# Side chains at a nanobody's interface with an AMMECR1 domain protein

The target was a bacterial AMMECR1 domain-containing protein.

Target sequence: MRHTDEERKTLLSAAREVITAATEGRTPRLPEPPPRLLEPGGAFVTLHKRGALRGCIGHILADRPLWEVVQEMAYESAFRDPRFPPVTGPEVPLLDIEISILSSLFPIAPEEVEVGTHGLLIRKGWHSGLLLPQVPVEQGWDRETFLAHTCLKAGLPPDAWKSPDAQLFGFTAEVFGERDYE

Starting nanobody, numbered sequentially along the chain: QVQLVESGGGLVQPGGSLRLSCAASGRGFSLYSMNWVRQPPGKGLEWVSGIYWPNDYKVYADSVEGRFTIIRDNDKKMVYLQMTSLKTEDTAVYYCAKDTGRIYGGRLGFESEGQGTQVTVSS

All structures and binding effects described here were computed rather than measured.

## CDR3 and its CDR1 neighbour

The R107D variant, altered in the binder's CDR3 loop, had a lower estimated affinity than the starting design, which remained the baseline. R107 had hydrogen-bonded to the backbone of target K153. Aspartate is shorter and oppositely charged, so it probably could not keep that bond, although no reliable pose emerged to show this.

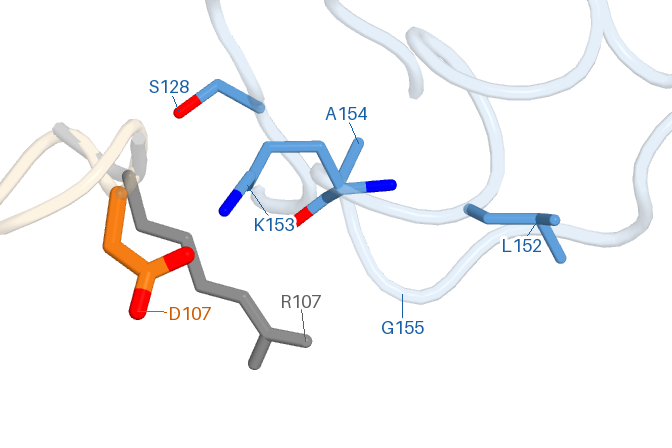
R107D near target K153 and A154, with the old side chain gray, the new one orange and target residues blue. Only one of the repeated predictions is pictured each time, with dashes for its possible hydrogen bonds; a bond that most other predictions lack is treated as absent in the text.

With I103H, also in CDR3, predicted affinity decreased. I103 had nestled against target F44, I60 and L130 while its backbone bonded to that of target G58. The variant could not be placed confidently, but polar histidine plausibly suited this oily patch less well.

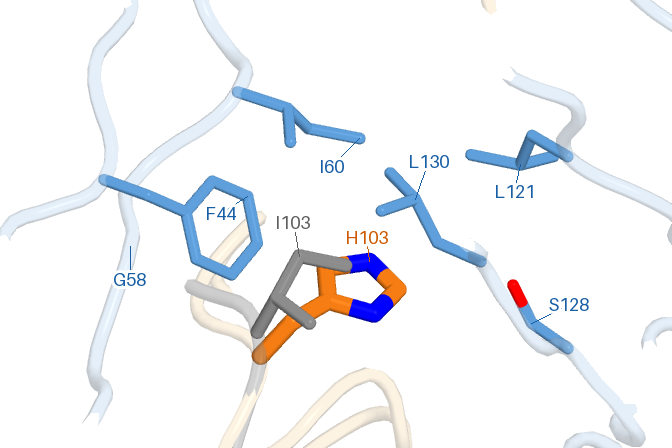
I103H among target F44, I60 and L130.

The binder bearing S33Y in CDR1 was predicted to underperform the baseline. S33 had only grazed target R123, so there was little contact to lose. Tyrosine may have been too bulky for the space, though its position was uncertain.

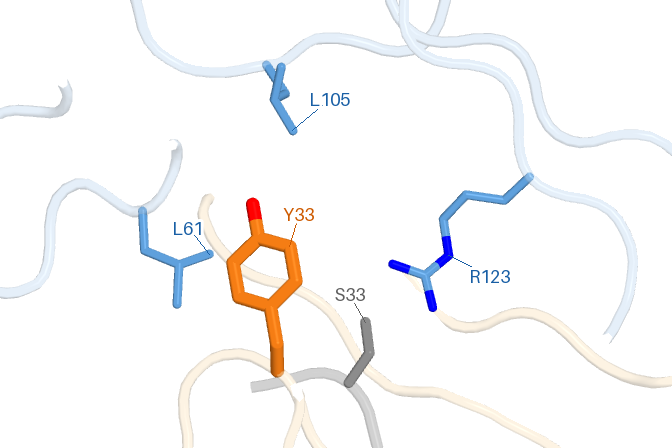
S33Y beside target L61, L105 and R123.

## CDR2 and CDR3 along the target's strands and helices

The Y52W variant, altered in CDR2, had a higher estimated affinity and became the baseline. Y52 had rested against target R123 and hydrogen-bonded to the backbone of target G125. Tryptophan gave up that bond but lay across target R123, G125 and Q167, while binder Y32 gained packing against target D63. The broader ring apparently more than repaid the lost bond.

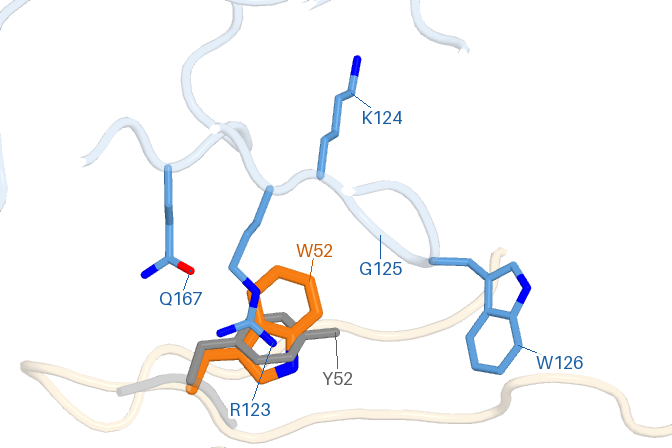
Y52W beside target R123, G125 and Q167.

As a result of Y104N, L108R and F110I in CDR3, predicted affinity fell sharply. Y104 had touched target I57 and hydrogen-bonded to target E76, the L108 backbone had bonded to target S128, and F110 had leaned on target W126. Removing two aromatic rings while adding a charge left no dependable pose, and no single replacement could be blamed.

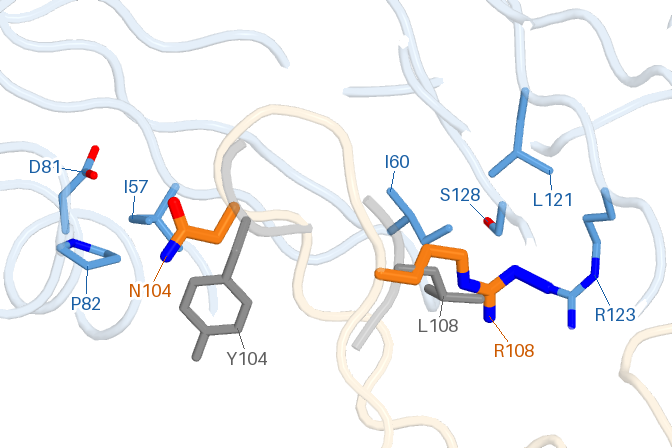
Y104N and L108R with target I57, I60, R123 and S128.

The binder bearing G106S in CDR3 fell far short of the baseline in the predictions. G106 had formed a backbone-to-backbone hydrogen bond with target L130. The variant's binding mode was unresolved, but such a close approach to a strand may require glycine's small size or flexibility.

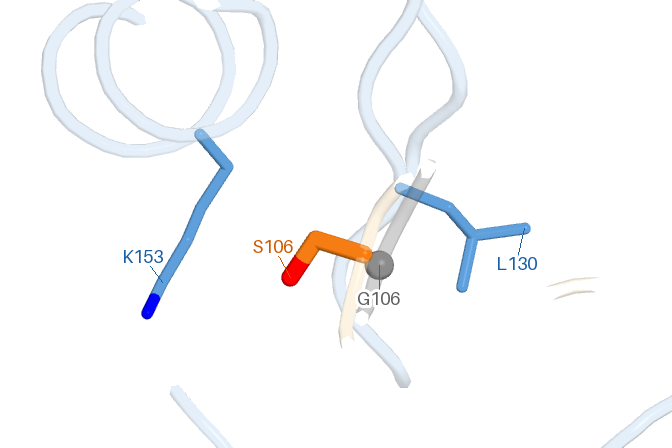
G106S next to target L130 and K153.

The variant combining W53G in CDR2 with R102G and R107I in CDR3 had a far lower estimated affinity than the baseline. W53 had covered target L61, L105 and L121. R102 had lain along target I57 and M73 and formed salt bridges with target E72 and E76, despite the like charge of target R64 nearby. No convincing pose remained, perhaps because these contacts were removed along with the R107 bond to target K153.

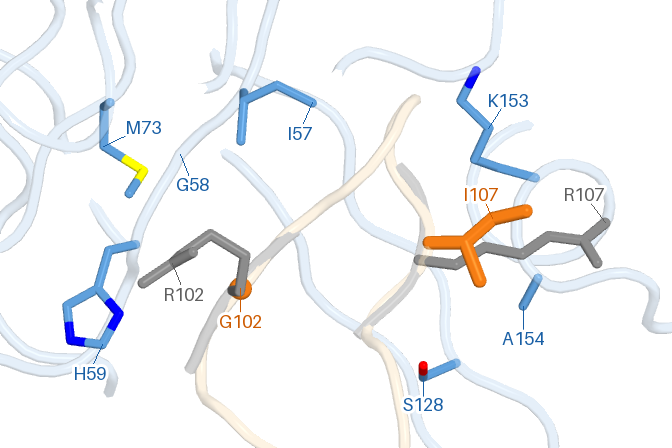
R102G and R107I with target I57, M73 and K153.

With R102K, I103F and R107V in CDR3, computed affinity decreased, and the pose became uncertain. Lysine kept the charge that had paired with target E72 and E76 but lacked arginine's forked tip. Phenylalanine might have crowded target F44, I60 and L130, and valine's side chain could not bond to target K153. Any of these could have contributed.

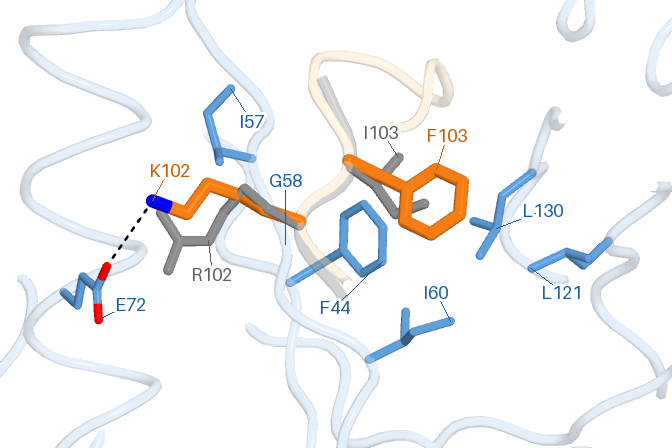
I103F and R102K with target F44, I60, E72 and L130.

The binder bearing D99Y, at the start of CDR3, was predicted to underperform the baseline by a wide margin. D99 had formed a salt bridge with target R123. A large neutral ring cannot supply that charge pairing, which may explain why no trustworthy complex was obtained.

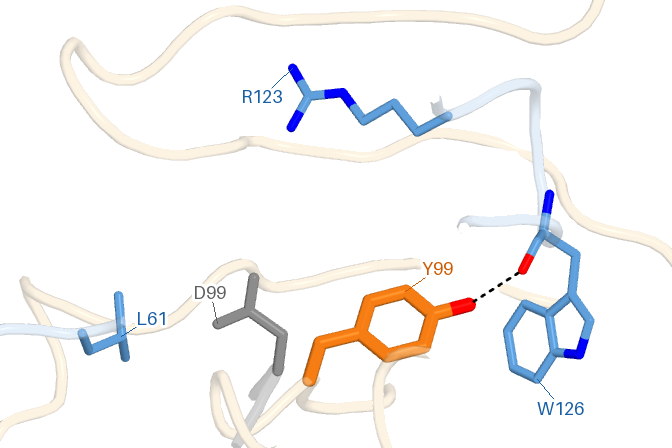
D99Y near target L61, R123 and W126.

The L108D variant's estimated affinity was far below that of the baseline. L108 had bonded to target S128 through its backbone, which aspartate could in principle also do, so that bond alone did not explain the loss. The pose was unclear, but a charge may have been costly near hydrophobic target I60, which leucine had touched in the starting design.

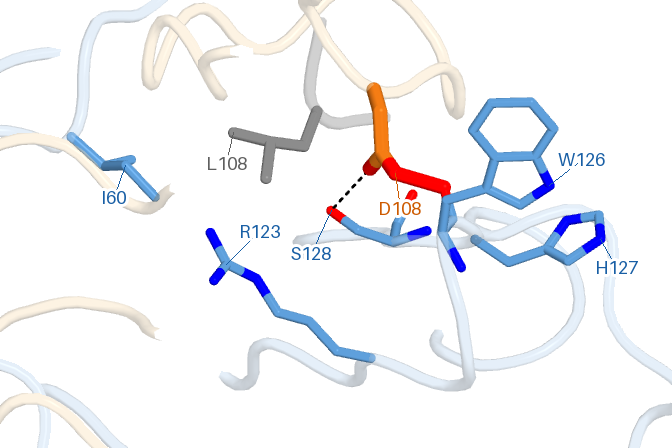
L108D near target I60, R123 and S128.

## Around target R123, K153 and Q167

As a result of W53N in CDR2 and G105N and F110Y in CDR3, predicted affinity rose greatly, and all three entered the baseline. G105 had scarcely reached target R83 and K153, whereas asparagine hydrogen-bonded to both and rested against R83. Y110 kept the ring contact with target W126 and added a hydrogen bond to target R123. Binder Y57 also gained a bond to target Q167.

In exchange, N53 gave up tryptophan's contacts with target L61, L105 and L121 and merely brushed target F169, while binder Y32 lost its packing against target D63. The new polar contacts plausibly outweighed these losses, but none of the three replacements was tested alone.

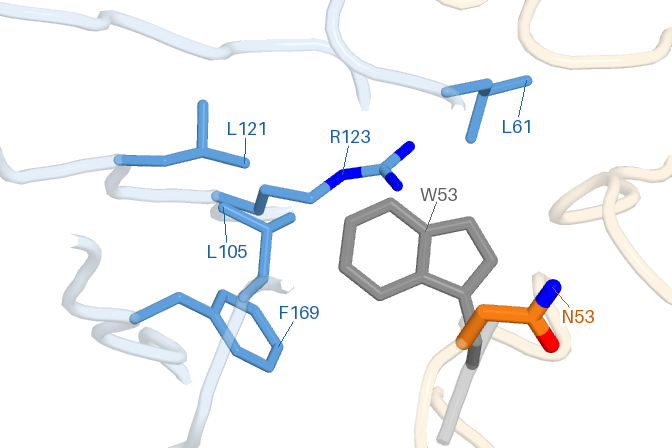
W53N with target L61, L105, L121 and F169.

The binder bearing W52Q was predicted to underperform this new baseline. W52 had contacted target R123 and Q167, and glutamine retained only R123. Binder Y57 also lost its bond to target Q167. Binder L108 gained contact with target I60, and binder D62 was no longer close to the like-charged target D165, but neither apparently made up for the missing ring.

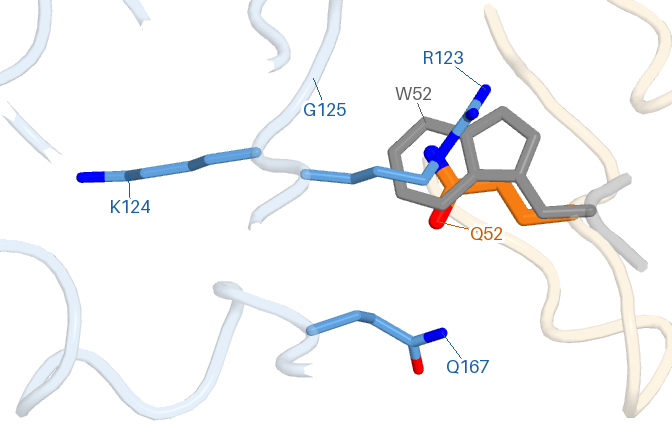
W52Q beside target R123, K124 and Q167.

## The surface from target G58 to D63

The variant with L31Y in CDR1 and D99H and I103T in CDR3 had a far lower estimated affinity than the baseline. L31 had touched target D63, D99 had paired with target R123, and I103 had occupied the patch around target F44. No credible pose was found. Losing the negative charge and shrinking the hydrophobic side chain were both plausible causes, but the three effects could not be separated.

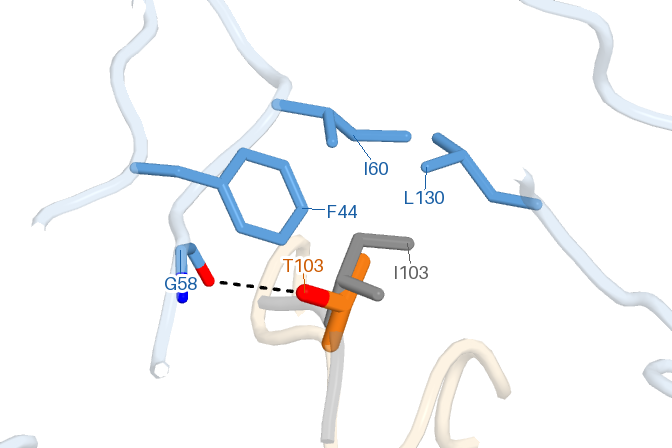
I103T among target F44, G58, I60 and L130.

With G101S in CDR3, computed affinity dropped steeply. Serine preserved glycine's backbone bond with target I60 and even added contact with target L61, so the contacts did not explain the result. One possibility was that a side chain strained the loop here.

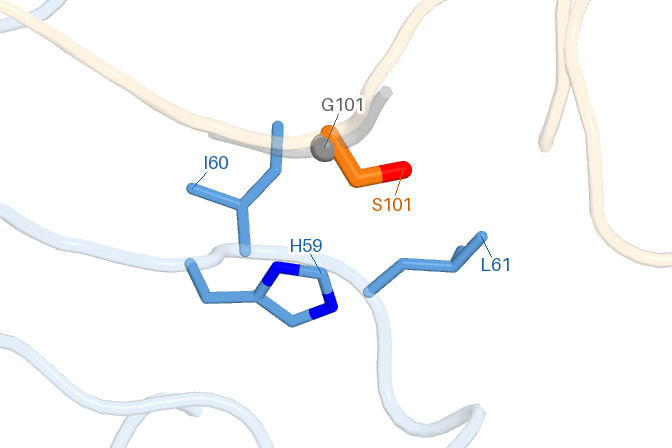
G101S alongside target H59, I60 and L61.

The binder bearing I103Q was predicted to trail far behind the baseline. Isoleucine's fit against target F44, I60 and L130 gave way to an unresolved pose. As with histidine, a polar group seemed poorly suited to a surface whose side chains offered no hydrogen-bonding partners.

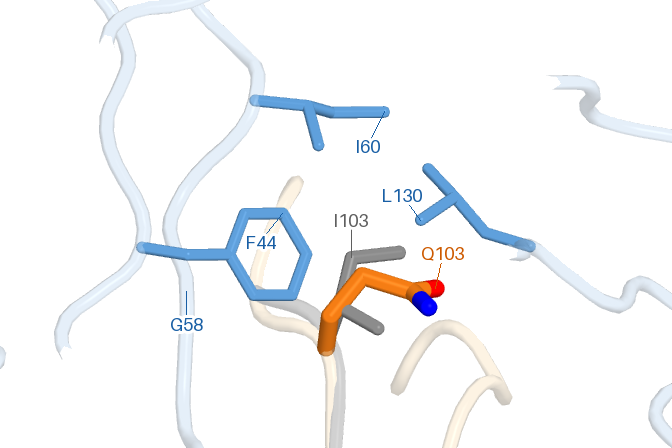
I103Q among target F44, I60 and L130.

## The CDR2 rim and the flank of CDR3

The Y57A variant, altered in CDR2, had a higher estimated affinity than the baseline and was carried forward. Y57 had lain against target Q167 and hydrogen-bonded to it, whereas alanine hardly reached it. Binder V59 now met Q167 instead. Trimming the ring may have let the surfaces settle together, although the contacts did not fully account for the gain.

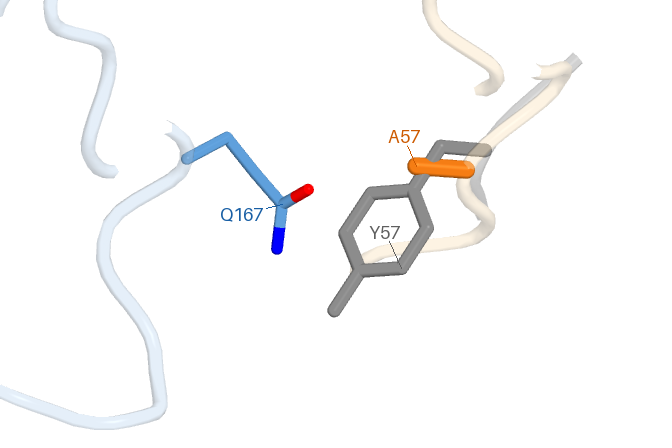
Y57A beside target Q167.

When L108D was made on this baseline, predicted affinity again fell sharply. Leucine had still held its backbone bond to target S128, and the aspartate variant again had no reliable placement. The repeat suggested that the site's intolerance of aspartate had survived the intervening replacements.

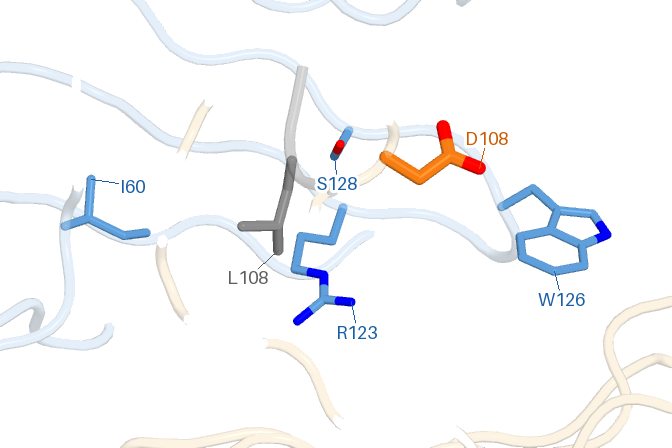
L108D laid onto the earlier design's pose, near target I60, R123, W126 and S128.

The binder bearing P54F in CDR2 greatly underperformed the baseline in the predictions. P54 had fitted against target L105, F106, P107 and F169, and phenylalanine kept only L105 and F169. Binder W52, N55 and V59 also lost contact with target K124, P107 and Q167, respectively. These wider losses suggested that compact, rigid proline had held the loop in shape.

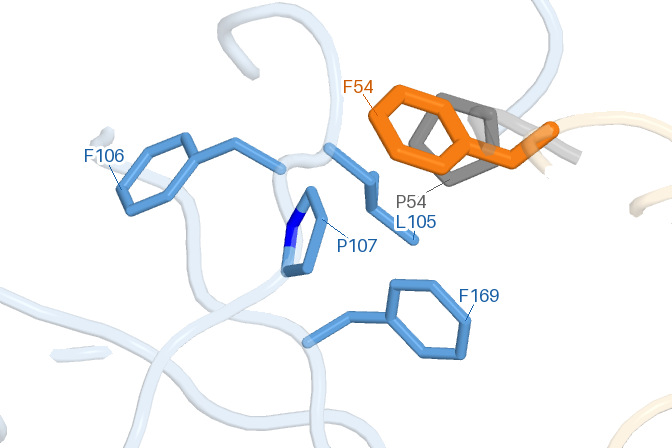
P54F against target L105, F106, P107 and F169.

## The whole interface

The best design overall carried Y52W, W53N, Y57A, G105N and F110Y. It was predicted to bind far better than the start, with a confidently modelled interface.

Final sequence: QVQLVESGGGLVQPGGSLRLSCAASGRGFSLYSMNWVRQPPGKGLEWVSGIWNPNDAKVYADSVEGRFTIIRDNDKKMVYLQMTSLKTEDTAVYYCAKDTGRIYNGRLGYESEGQGTQVTVSS

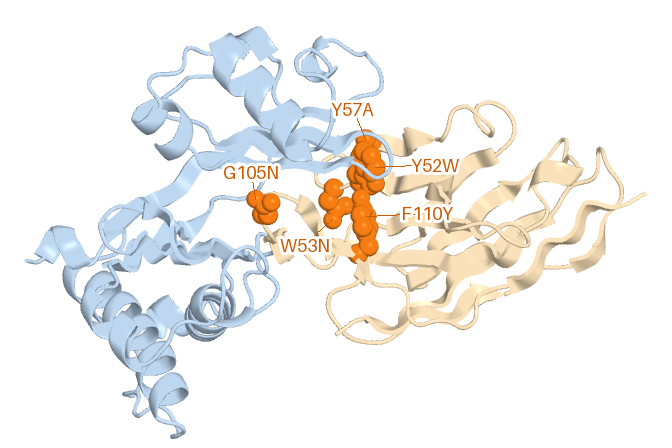
The final complex, with the target pale blue, the binder pale orange and side chains that differ from the start as orange spheres.

The predictions favored a CDR3 that bonded backbone to backbone with the target, using glycine at binder positions 101 and 106 and isoleucine at 103 against target F44, I60 and L130. Around that core, they favored acidic D99 opposite target R123, R107 reaching the backbone of target K153, and leucine over aspartate at 108. Binder R102 and Y104 complemented target E72 and E76, while binder N105 and Y110 hydrogen-bonded to basic target residues, though the evidence for these four came only from combined replacements.

In CDR2, the predictions favored a broad aromatic ring at 52, proline at 54 and a small side chain at 57. They disfavored polar residues at 103, aspartate at 107 or 108, bulky rings at 33, 54 or 99, and even a side chain as small as serine at 101 or 106.